A glutamate on a helix near the end of the target touches four antibody side chains at the outset, two greasy and two positively charged. It belongs to the MTTase N-terminal domain of tRNA-2-methylthio-N(6)-dimethylallyladenosine synthase from Staphylococcus aureus, and our binder is an antibody Fv. Every structure and every shift in binding here is computed, not measured.

The target: RTFLIKTYGCQMNAHDTEVIAGILEALGYQATTDINTADVILINTCAIRENAENKVFSEIGNLKHLKKERPDILIGVCGCMSQEESVVNKILKSYQNVDMIFGTHNIHHLPEILEEAYL

The starting design: VH: EVQLVQSGAEVKKPGASVKVSCKASGYTFTSYSTHWVRQAPGQGLEWIGGIVPEVYLLFYRRKFQGRVTMTADTSTSTVYMELSSLRSEDTAVYYCARIMESGPRSLAYWGQGTLVTVSS VL: DVQVTQSPSSLSASVGDRVTITCRSSQSITKRNGKKQFSWYLHKPGKAPQLLIYEASTRASGVPDRFSGSGSGTDFTLTISSLQPEDFATYYCQQVQNRQLTFGQGTKVEIK

The predicted pose of the binder on its target:
Amino acid sequence: RTFLIKTYGCQMNAHDTEVIAGILEALGYQATTDINTADVILINTCAIRENAENKVFSEIGNLKHLKKERPDILIGVCGCMSQEESVVNKILKSYQNVDMIFGTHNIHHLPEILEEAYL
Amino acid sequence: EVQLVQSGAEVKKPGASVKVSCKASGYTFTSYSTHWVRQAPGQGLEWIGGIVPEVYLLFYRRKFQGRVTMTADTSTSTVYMELSSLRSEDTAVYYCARIMESGPRSLAYWGQGTLVTVSS
Amino acid sequence: DVQVTQSPSSLSASVGDRVTITCRSSQSITKRNGKKQFSWYLHKPGKAPQLLIYEASTRASGVPDRFSGSGSGTDFTLTISSLQPEDFATYYCQQVQNRQLTFGQGTKVEIK
Repeated sequence: RTFLIKTYGCQMNAHDTEVIAGILEALGYQATTDINTADVILINTCAIRENAENKVFSEIGNLKHLKKERPDILIGVCGCMSQEESVVNKILKSYQNVDMIFGTHNIHHLPEILEEAYL
Repeated sequence: EVQLVQSGAEVKKPGASVKVSCKASGYTFTSYSTHWVRQAPGQGLEWIGGIVPEVYLLFYRRKFQGRVTMTADTSTSTVYMELSSLRSEDTAVYYCARIMESGPRSLAYWGQGTLVTVSS
Repeated sequence: DVQVTQSPSSLSASVGDRVTITCRSSQSITKRNGKKQFSWYLHKPGKAPQLLIYEASTRASGVPDRFSGSGSGTDFTLTISSLQPEDFATYYCQQVQNRQLTFGQGTKVEIK
């Protein structure tokens, strides 16, 4: 399986991206730059302004067509933006192409999250 | 002892929304997915979706995407299912159910059911 | 989409009869750690569904020995070796595929 992490925001998110990538590689996943072939797509974001948040939501929305073509891909949202209740609620209501939402304190649970997601 | 206790019966008009709650006890709430299943009169069981609390791992039956929202409140150990734009065919008994401890995604523990009636 | 078809849709039987219900999936069922993701449920009006069989053949806690399950791949069977009065109900199979839980349409077992 392959993965792609799109990172938006500060240097803390870049560090989290490295940690997430390390976990995925330890599980046998390979990094890819091709969004059209990735099996797991993670949006790692920490947007603190409304205009930056809207750009992230637009990016999440653009992934809806990938689910139509490849229903088995996993799309996740993580980073400090995913810790805000208003952001989580908007994703839950308006972006149901997202399969998982997890905060920075749950990054190390990613192996268990993926095992549950893949039957 | 695992228990799932659901909110009471609801009567709604077409076009409204309903939010059914499922309060869990007797287990570690965040460790297991909770699923929603309904049965309309004269029909079989129909899976709606599921959620793993805290990490918000979400499963939606494609038929319901856009009309159903599932949320969880870990402070009260409660899962919610909200169904919007109600139609008469949404009249059903709605169950919450939790998966068994290990092995398959089998629904071992069930709430008592919540009757939702949609009528004009 | 994966289709799950139960047969028969209904049947009439007497107490003591051997009853066989089948389910066929359009695709081979999912396994998790070698464990088949296939289950059987009993449902009576006014009550919550009850898990009978998981992993295709393992009885859930408290389920009587007269219930047994078998099958692999696409074809699965629930057998009630000697039907009892409390067994008149609707039975559902359930499988997991592509993160979707799918129930069969149900088999109603009625008294003859």

Numbering runs sequentially along each chain, without an antibody scheme. Binder residues are marked heavy or light, and unmarked residues are the target's.

Our glutamate is E116, met by heavy L57, heavy F59, heavy R105 and light R32. Nearby, the heavy CDR-H2 loop pairs its backbone with D99 and I101, while the heavy framework gathers around Q96. This is our first working design.

Would swapping it for the heavy L58→H mutant improve predicted binding? No, a slight setback. Histidine keeps the backbone hydrogen bond to D99, rests against that residue and bonds to the backbone of V98, but gives up leucine's contact with L92. The new polar contacts apparently do not repay the lost hydrophobic fit.

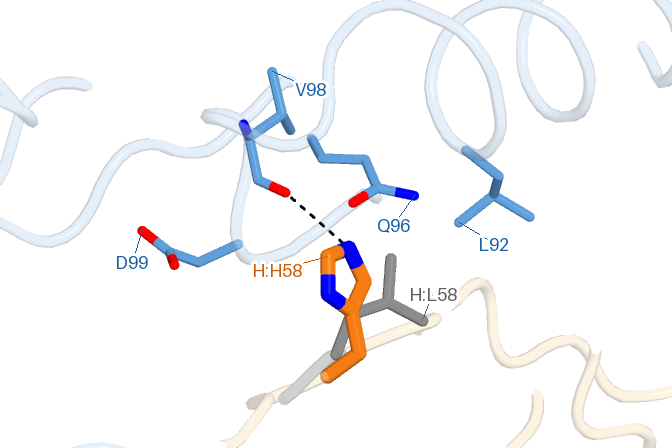
Heavy L58→H, with the old side chain gray, the new one orange, and target L92, Q96, V98 and D99 blue. Only one of the repeated predictions is pictured each time, with dashes for its possible hydrogen bonds; the text counts only contacts that most of the models share.

How would you classify heavy Y56→I for predicted affinity: enhancing, neutral or detrimental? Enhancing, and it becomes the working design. Tyrosine lies against V88, L92 and I101. Isoleucine keeps the L92 contact and the backbone bond to I101, while heavy L57 loses touch with I113. A shorter list of contacts does not explain a gain, though a compact hydrophobic side chain may sit more comfortably here.

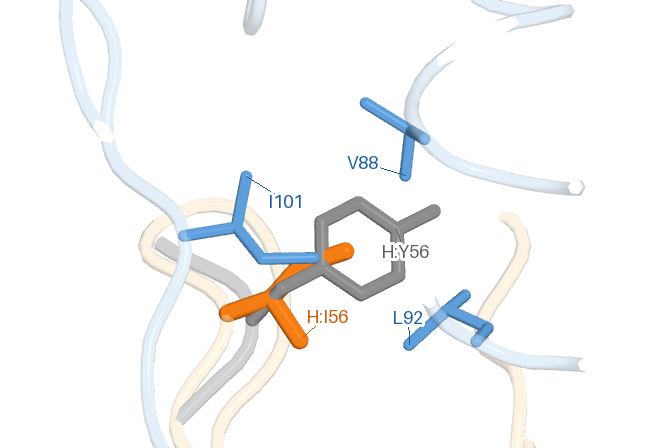
Heavy Y56→I beside target V88, L92 and I101.

Is heavy V55→S + light R99→F predicted to be a stronger binder? No, a far weaker one, with no reliable placement on the target. Beforehand, the valine touches I113, and the arginine bonds to the backbones of D72 and I73, pairs with D99, and lies against L74 and A117. Serine offers less hydrophobic surface and phenylalanine cannot make those polar bonds, so either change could be responsible.

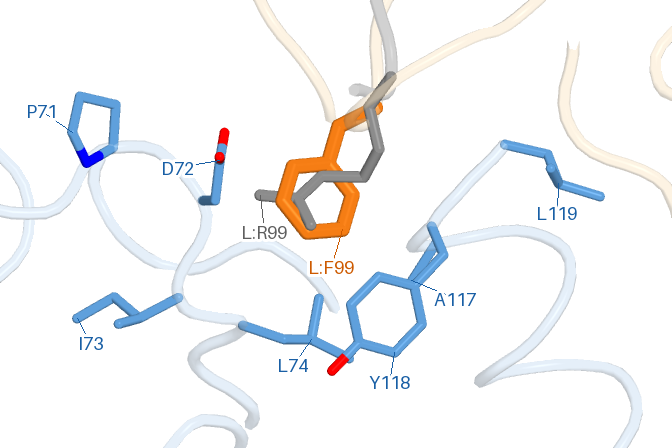
Light R99→F near target D72, I73, L74 and A117.

Judge heavy E54→R: does modelled binding drop? No, it holds steady, and we keep the working design. The glutamate only grazes N106, whereas arginine forms a salt bridge with E112. Contacts shift elsewhere too, with heavy I56 leaving L92 and heavy V55 reaching F102, so gains and losses may cancel.

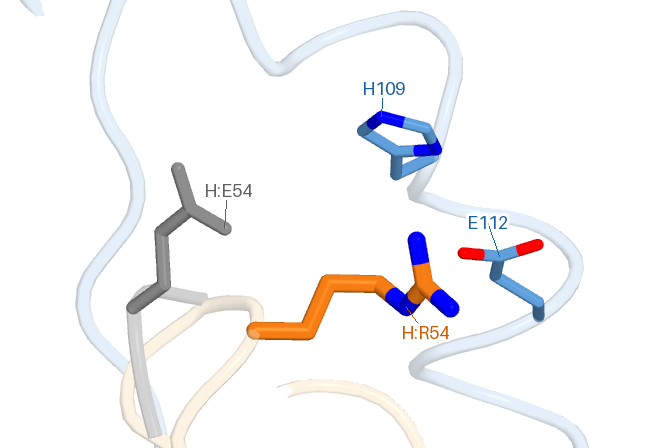
Heavy E54→R with target H109 and E112.

Would trading the working design for light R32→K improve our predicted hold on the target? Yes, a slight improvement, and we carry it forward. Arginine at this stage bonds to the backbone of Y118 and touches Y118 and L119. Lysine keeps L119 and settles against E115. A positive side chain plausibly suits that acidic neighbour, although no salt bridge appears.

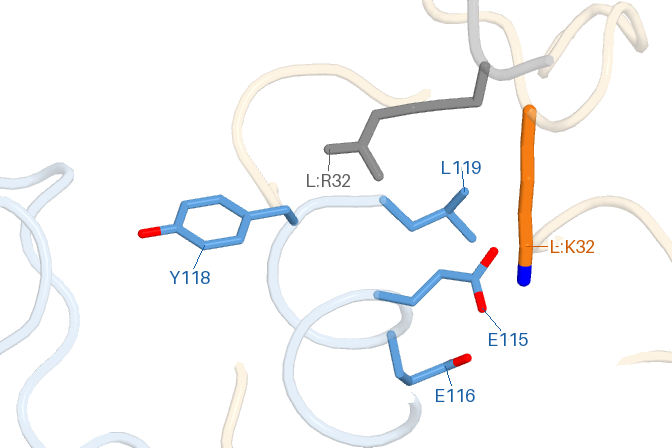
Light R32→K among target E115, E116, Y118 and L119.

Is the computed effect of light K36→N + light L101→I enhancing, neutral or detrimental? Neutral, so neither is kept. Neither position has a lasting contact with the target, before or after. Elsewhere the heavy framework loses hydrogen bonds to Q96 and moves against K93, with little net consequence.

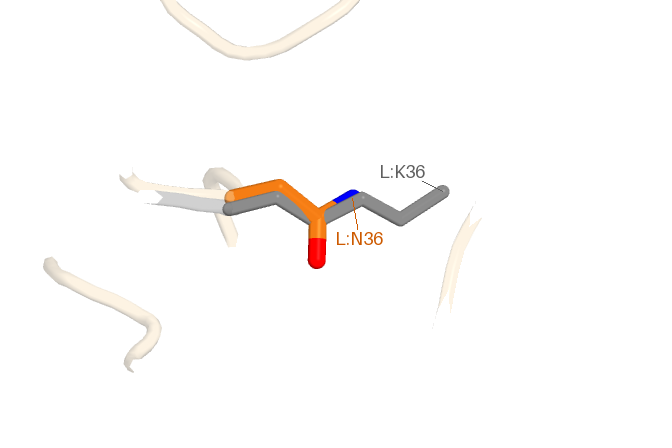
Light K36→N, with no target residue near enough to draw.

Does heavy E54→R make a stronger predicted binder now that light K32 is in place? No, a weaker one. The glutamate has no steady partner, and arginine gains both H109 and a salt bridge to E112. But heavy I56 again leaves L92, and heavy T69 leaves K93. An attractive charge pair may be costing packing elsewhere.

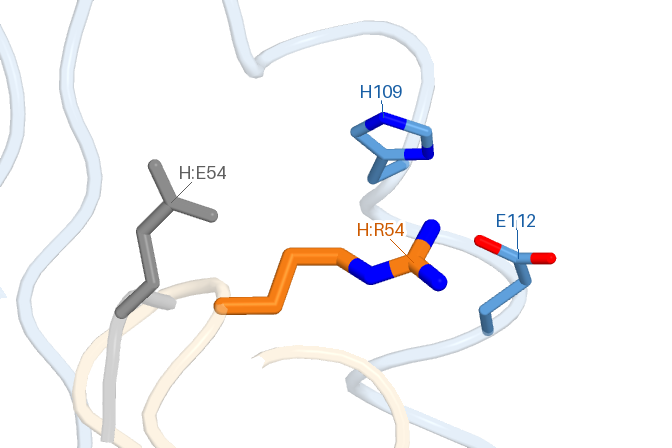
Heavy E54→R beside target H109 and E112.

Consider heavy F59→Q + light R99→M: does predicted binding drop? Yes, steeply, and no dependable bound arrangement emerges. In the working design, the phenylalanine covers E116 and A117, while the arginine touches A117 and bonds to the backbone of I73. Glutamine lacks the ring and methionine lacks the hydrogen bond donors, but we cannot divide the blame.

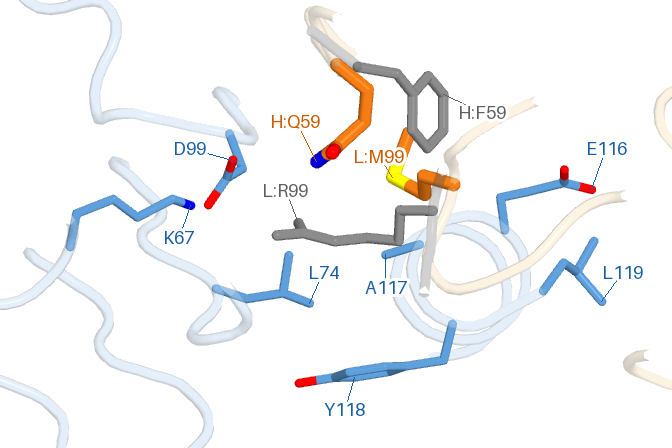
Heavy F59→Q + light R99→M with target K67, L74, D99, E116 and A117.

Would switching to heavy I56→Y + light Q37→V improve modelled binding? No, a setback. The restored tyrosine adds V88 to the contacts with L92 and I101, while valine scarcely reaches L119, where glutamine rested. Heavy R105 also loses its bond to the E116 backbone. This agrees with the earlier preference for isoleucine, though the light change may contribute.

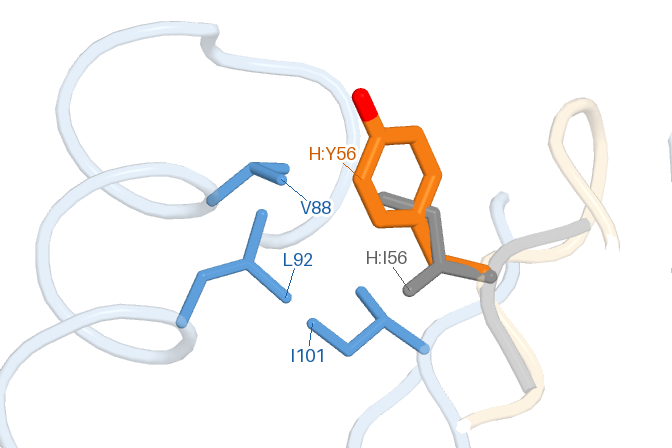
Heavy I56→Y against target V88, L92 and I101.

Where does heavy I56→Q fall in predicted affinity: enhancing, neutral or detrimental? Strongly detrimental. Isoleucine nestles against L92 and I101 and bonds to the I101 backbone. Glutamine merely brushes the patch and loses that bond, and heavy L57 and heavy F59 lose contacts on the E116 helix. A polar amide on this greasy surface seems to unsettle the loop.

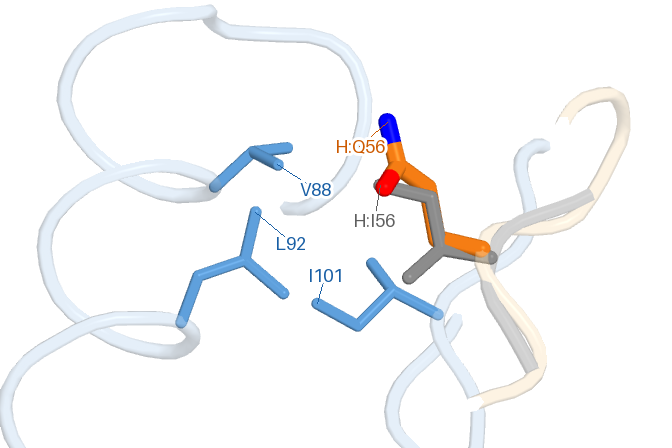
Heavy I56→Q with target V88, L92 and I101.

Should we expect light R99→V to bind more strongly? No, far more weakly, and the complex cannot be placed with confidence. Arginine reaches the I73 backbone and A117 despite the like charge of K67 nearby. Valine is short and its side chain donates no hydrogen bond. Here a change at this position alone is enough to do the damage.

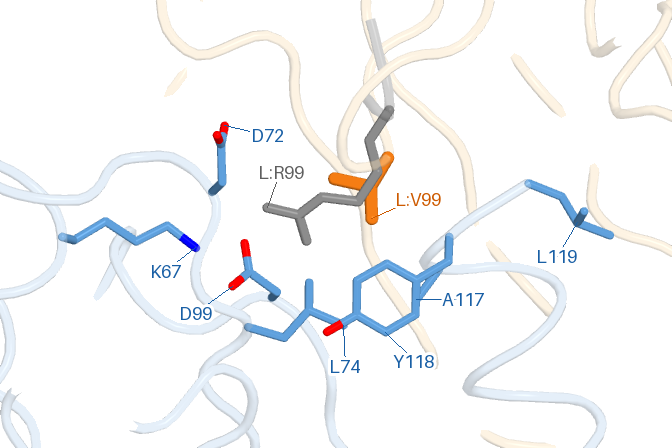
Light R99→V near target K67, D72, L74, D99 and A117.

Judge heavy L57→H: does computed binding fall? Yes, sharply. Leucine lies against E116 and A117, between two loop residues that bond to the target's backbone. The mutant has no trustworthy bound structure, so we can only infer that a polar ring fits this spot badly.

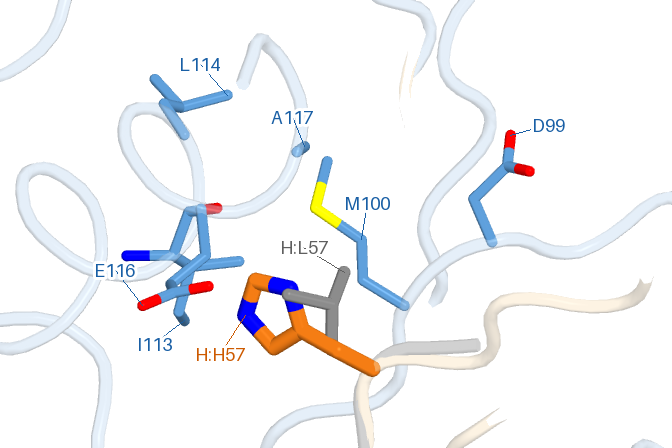
Heavy L57→H amid target M100, I113, E116 and A117.

Would adopting heavy L58→V + light Q37→F improve predicted binding? No, it sets us back. Phenylalanine touches L119 just as glutamine does. Valine retains the backbone bond to D99 but falls short of L92, and heavy F59 and heavy R105 lose contacts with E116. The shortened side chain is a reasonable suspect, although the pair does not isolate it.

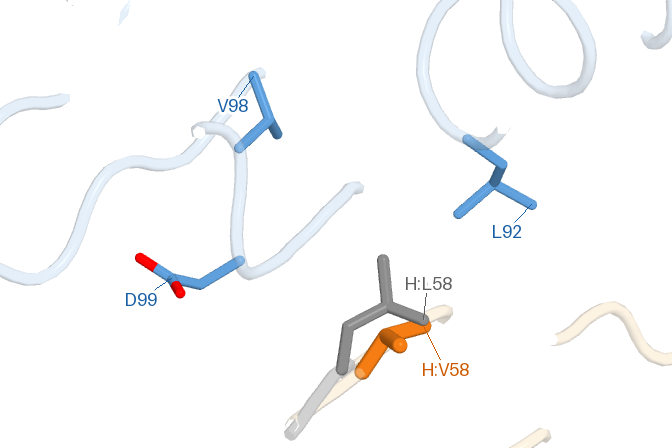
Heavy L58→V beside target L92, V98 and D99.

How would you class the modelled effect of heavy L57→N: enhancing, neutral or detrimental? Detrimental by a wide margin, with no convincing docking. Asparagine is close to leucine in size, so excess bulk is an unlikely cause. Together with histidine, it suggests that the surface by E116 and A117 needs a hydrophobic partner.

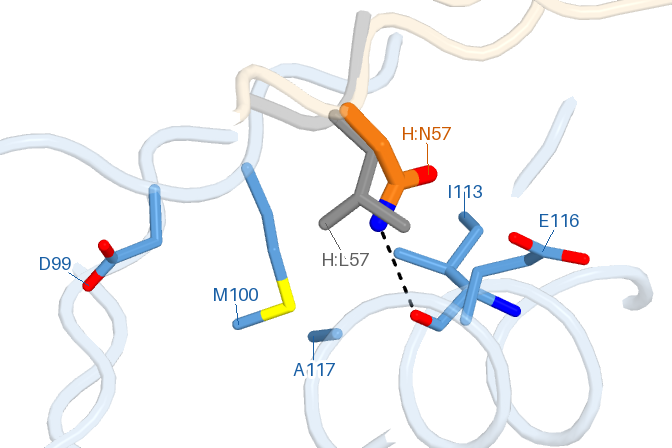
Heavy L57→N among target D99, M100, I113, E116 and A117.

Is light R99→I a stronger binder in the prediction? No, it is much weaker, and its position on the target is uncertain. Isoleucine could in principle cover A117, but cannot replace arginine's bond to the I73 backbone. Every nonpolar replacement tried here accompanies a large loss, which suggests that a long reach with a polar tip matters.

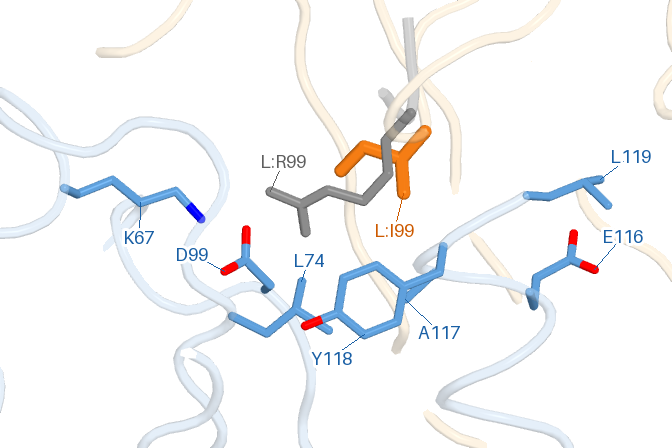
Light R99→I near target K67, L74, D99 and A117.

Weigh up heavy L58→I: does expected binding drop? Yes, it drops. Both isomers touch L92 and bond to the D99 backbone, so their own contacts do not explain it. However, heavy I56 loses L92 and heavy F59 loses E116. Branching next to the backbone, which valine shares, may nudge the neighbours out of place.

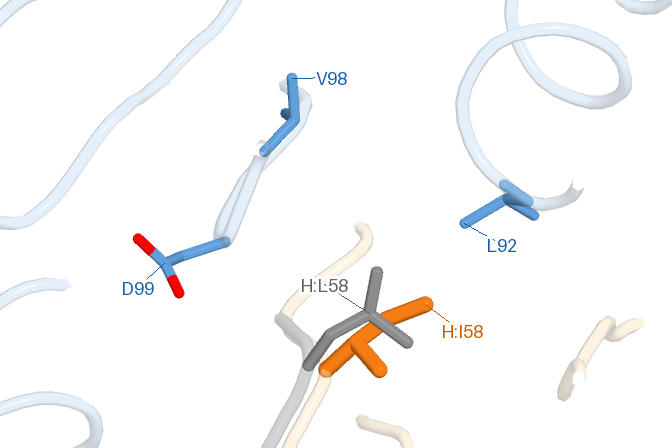
Heavy L58→I with target L92, V98 and D99.

Would moving to light V96→N improve predicted binding? No, it is a lateral move, and we leave it behind. Valine rests on L119, which asparagine only skims. Elsewhere heavy S33 gains a hydrogen bond to E116 as heavy F59 lets go of it. This particular contact with L119 appears dispensable.

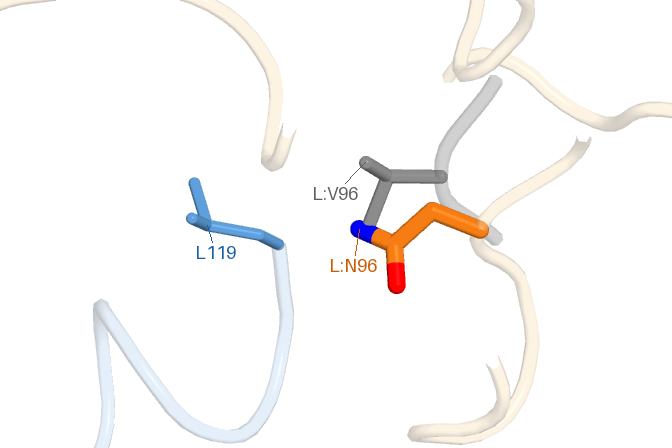
Light V96→N beside target L119.

What is the predicted effect of heavy V52→R + heavy E54→R: enhancing, neutral or detrimental? Enhancing, and both enter the working design. Neither original residue holds a steady contact. Heavy R52 now lies along E112 and forms salt bridges with both E112 and E116, while heavy R54 only brushes I101, N106 and H109. Heavy S33 gains a bond to E116, and heavy R105 gives up its salt bridge there. Since heavy E54→R alone does not help, the gain probably depends on heavy R52 bridging the two glutamates, though it may need its partner.

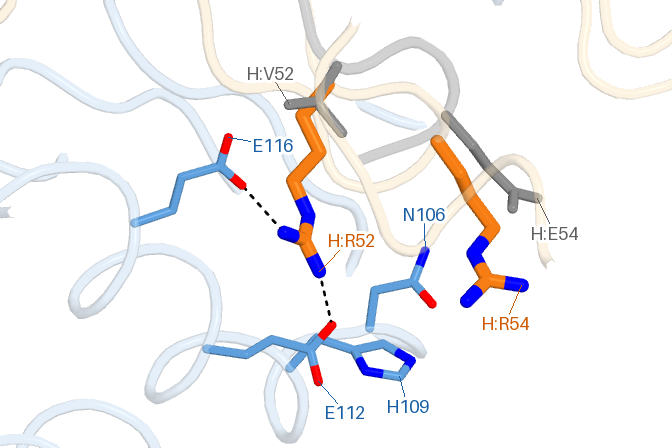
Heavy V52→R + heavy E54→R with target N106, H109, E112 and E116.

That mutant is the best design overall, carrying heavy V52→R + heavy E54→R + heavy Y56→I + light R32→K. It is predicted to bind far better than the start, and its interface is modelled with confidence.

The final design: VH: EVQLVQSGAEVKKPGASVKVSCKASGYTFTSYSTHWVRQAPGQGLEWIGGIRPRVILLFYRRKFQGRVTMTADTSTSTVYMELSSLRSEDTAVYYCARIMESGPRSLAYWGQGTLVTVSS VL: DVQVTQSPSSLSASVGDRVTITCRSSQSITKKNGKKQFSWYLHKPGKAPQLLIYEASTRASGVPDRFSGSGSGTDFTLTISSLQPEDFATYYCQQVQNRQLTFGQGTKVEIK

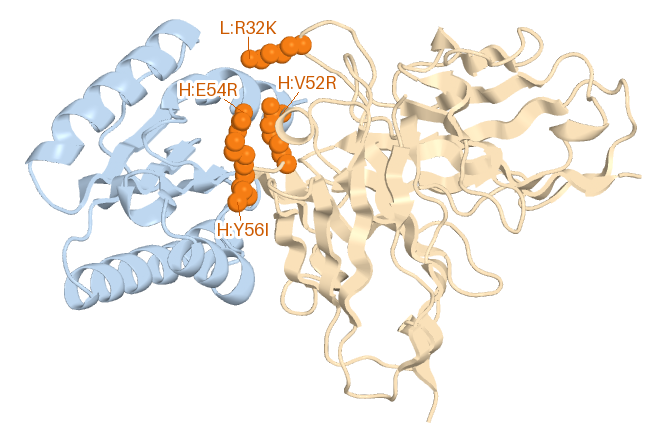
The whole final complex, with the target pale blue, the binder pale orange, and side chains that differ from the start as orange spheres.

So what does this target want from a binder? The predictions favor a hydrophobic CDR-H2 whose backbone pairs with D99 and I101. That means isoleucine at heavy 56 against L92 and I101, leucine at heavy 57 against I113, E116 and A117, and leucine at heavy 58 against L92. They also favor arginine at light 99, reaching the I73 backbone, and positive charge facing E112 and E116, supplied by heavy R52 in the company of heavy R54. Lysine has a slight edge at light 32. Heavy V55 and heavy F59 are sensible to retain, though neither is changed alone, and the framework contacts with Q96 are never tested directly.

The predictions argue against polar side chains at heavy 56 to 58, even a close isomer at heavy 58, and nonpolar replacements at light 99. They also caution against trusting an added contact by itself, since a new salt bridge can bring nothing when the hydrophobic packing nearby loosens.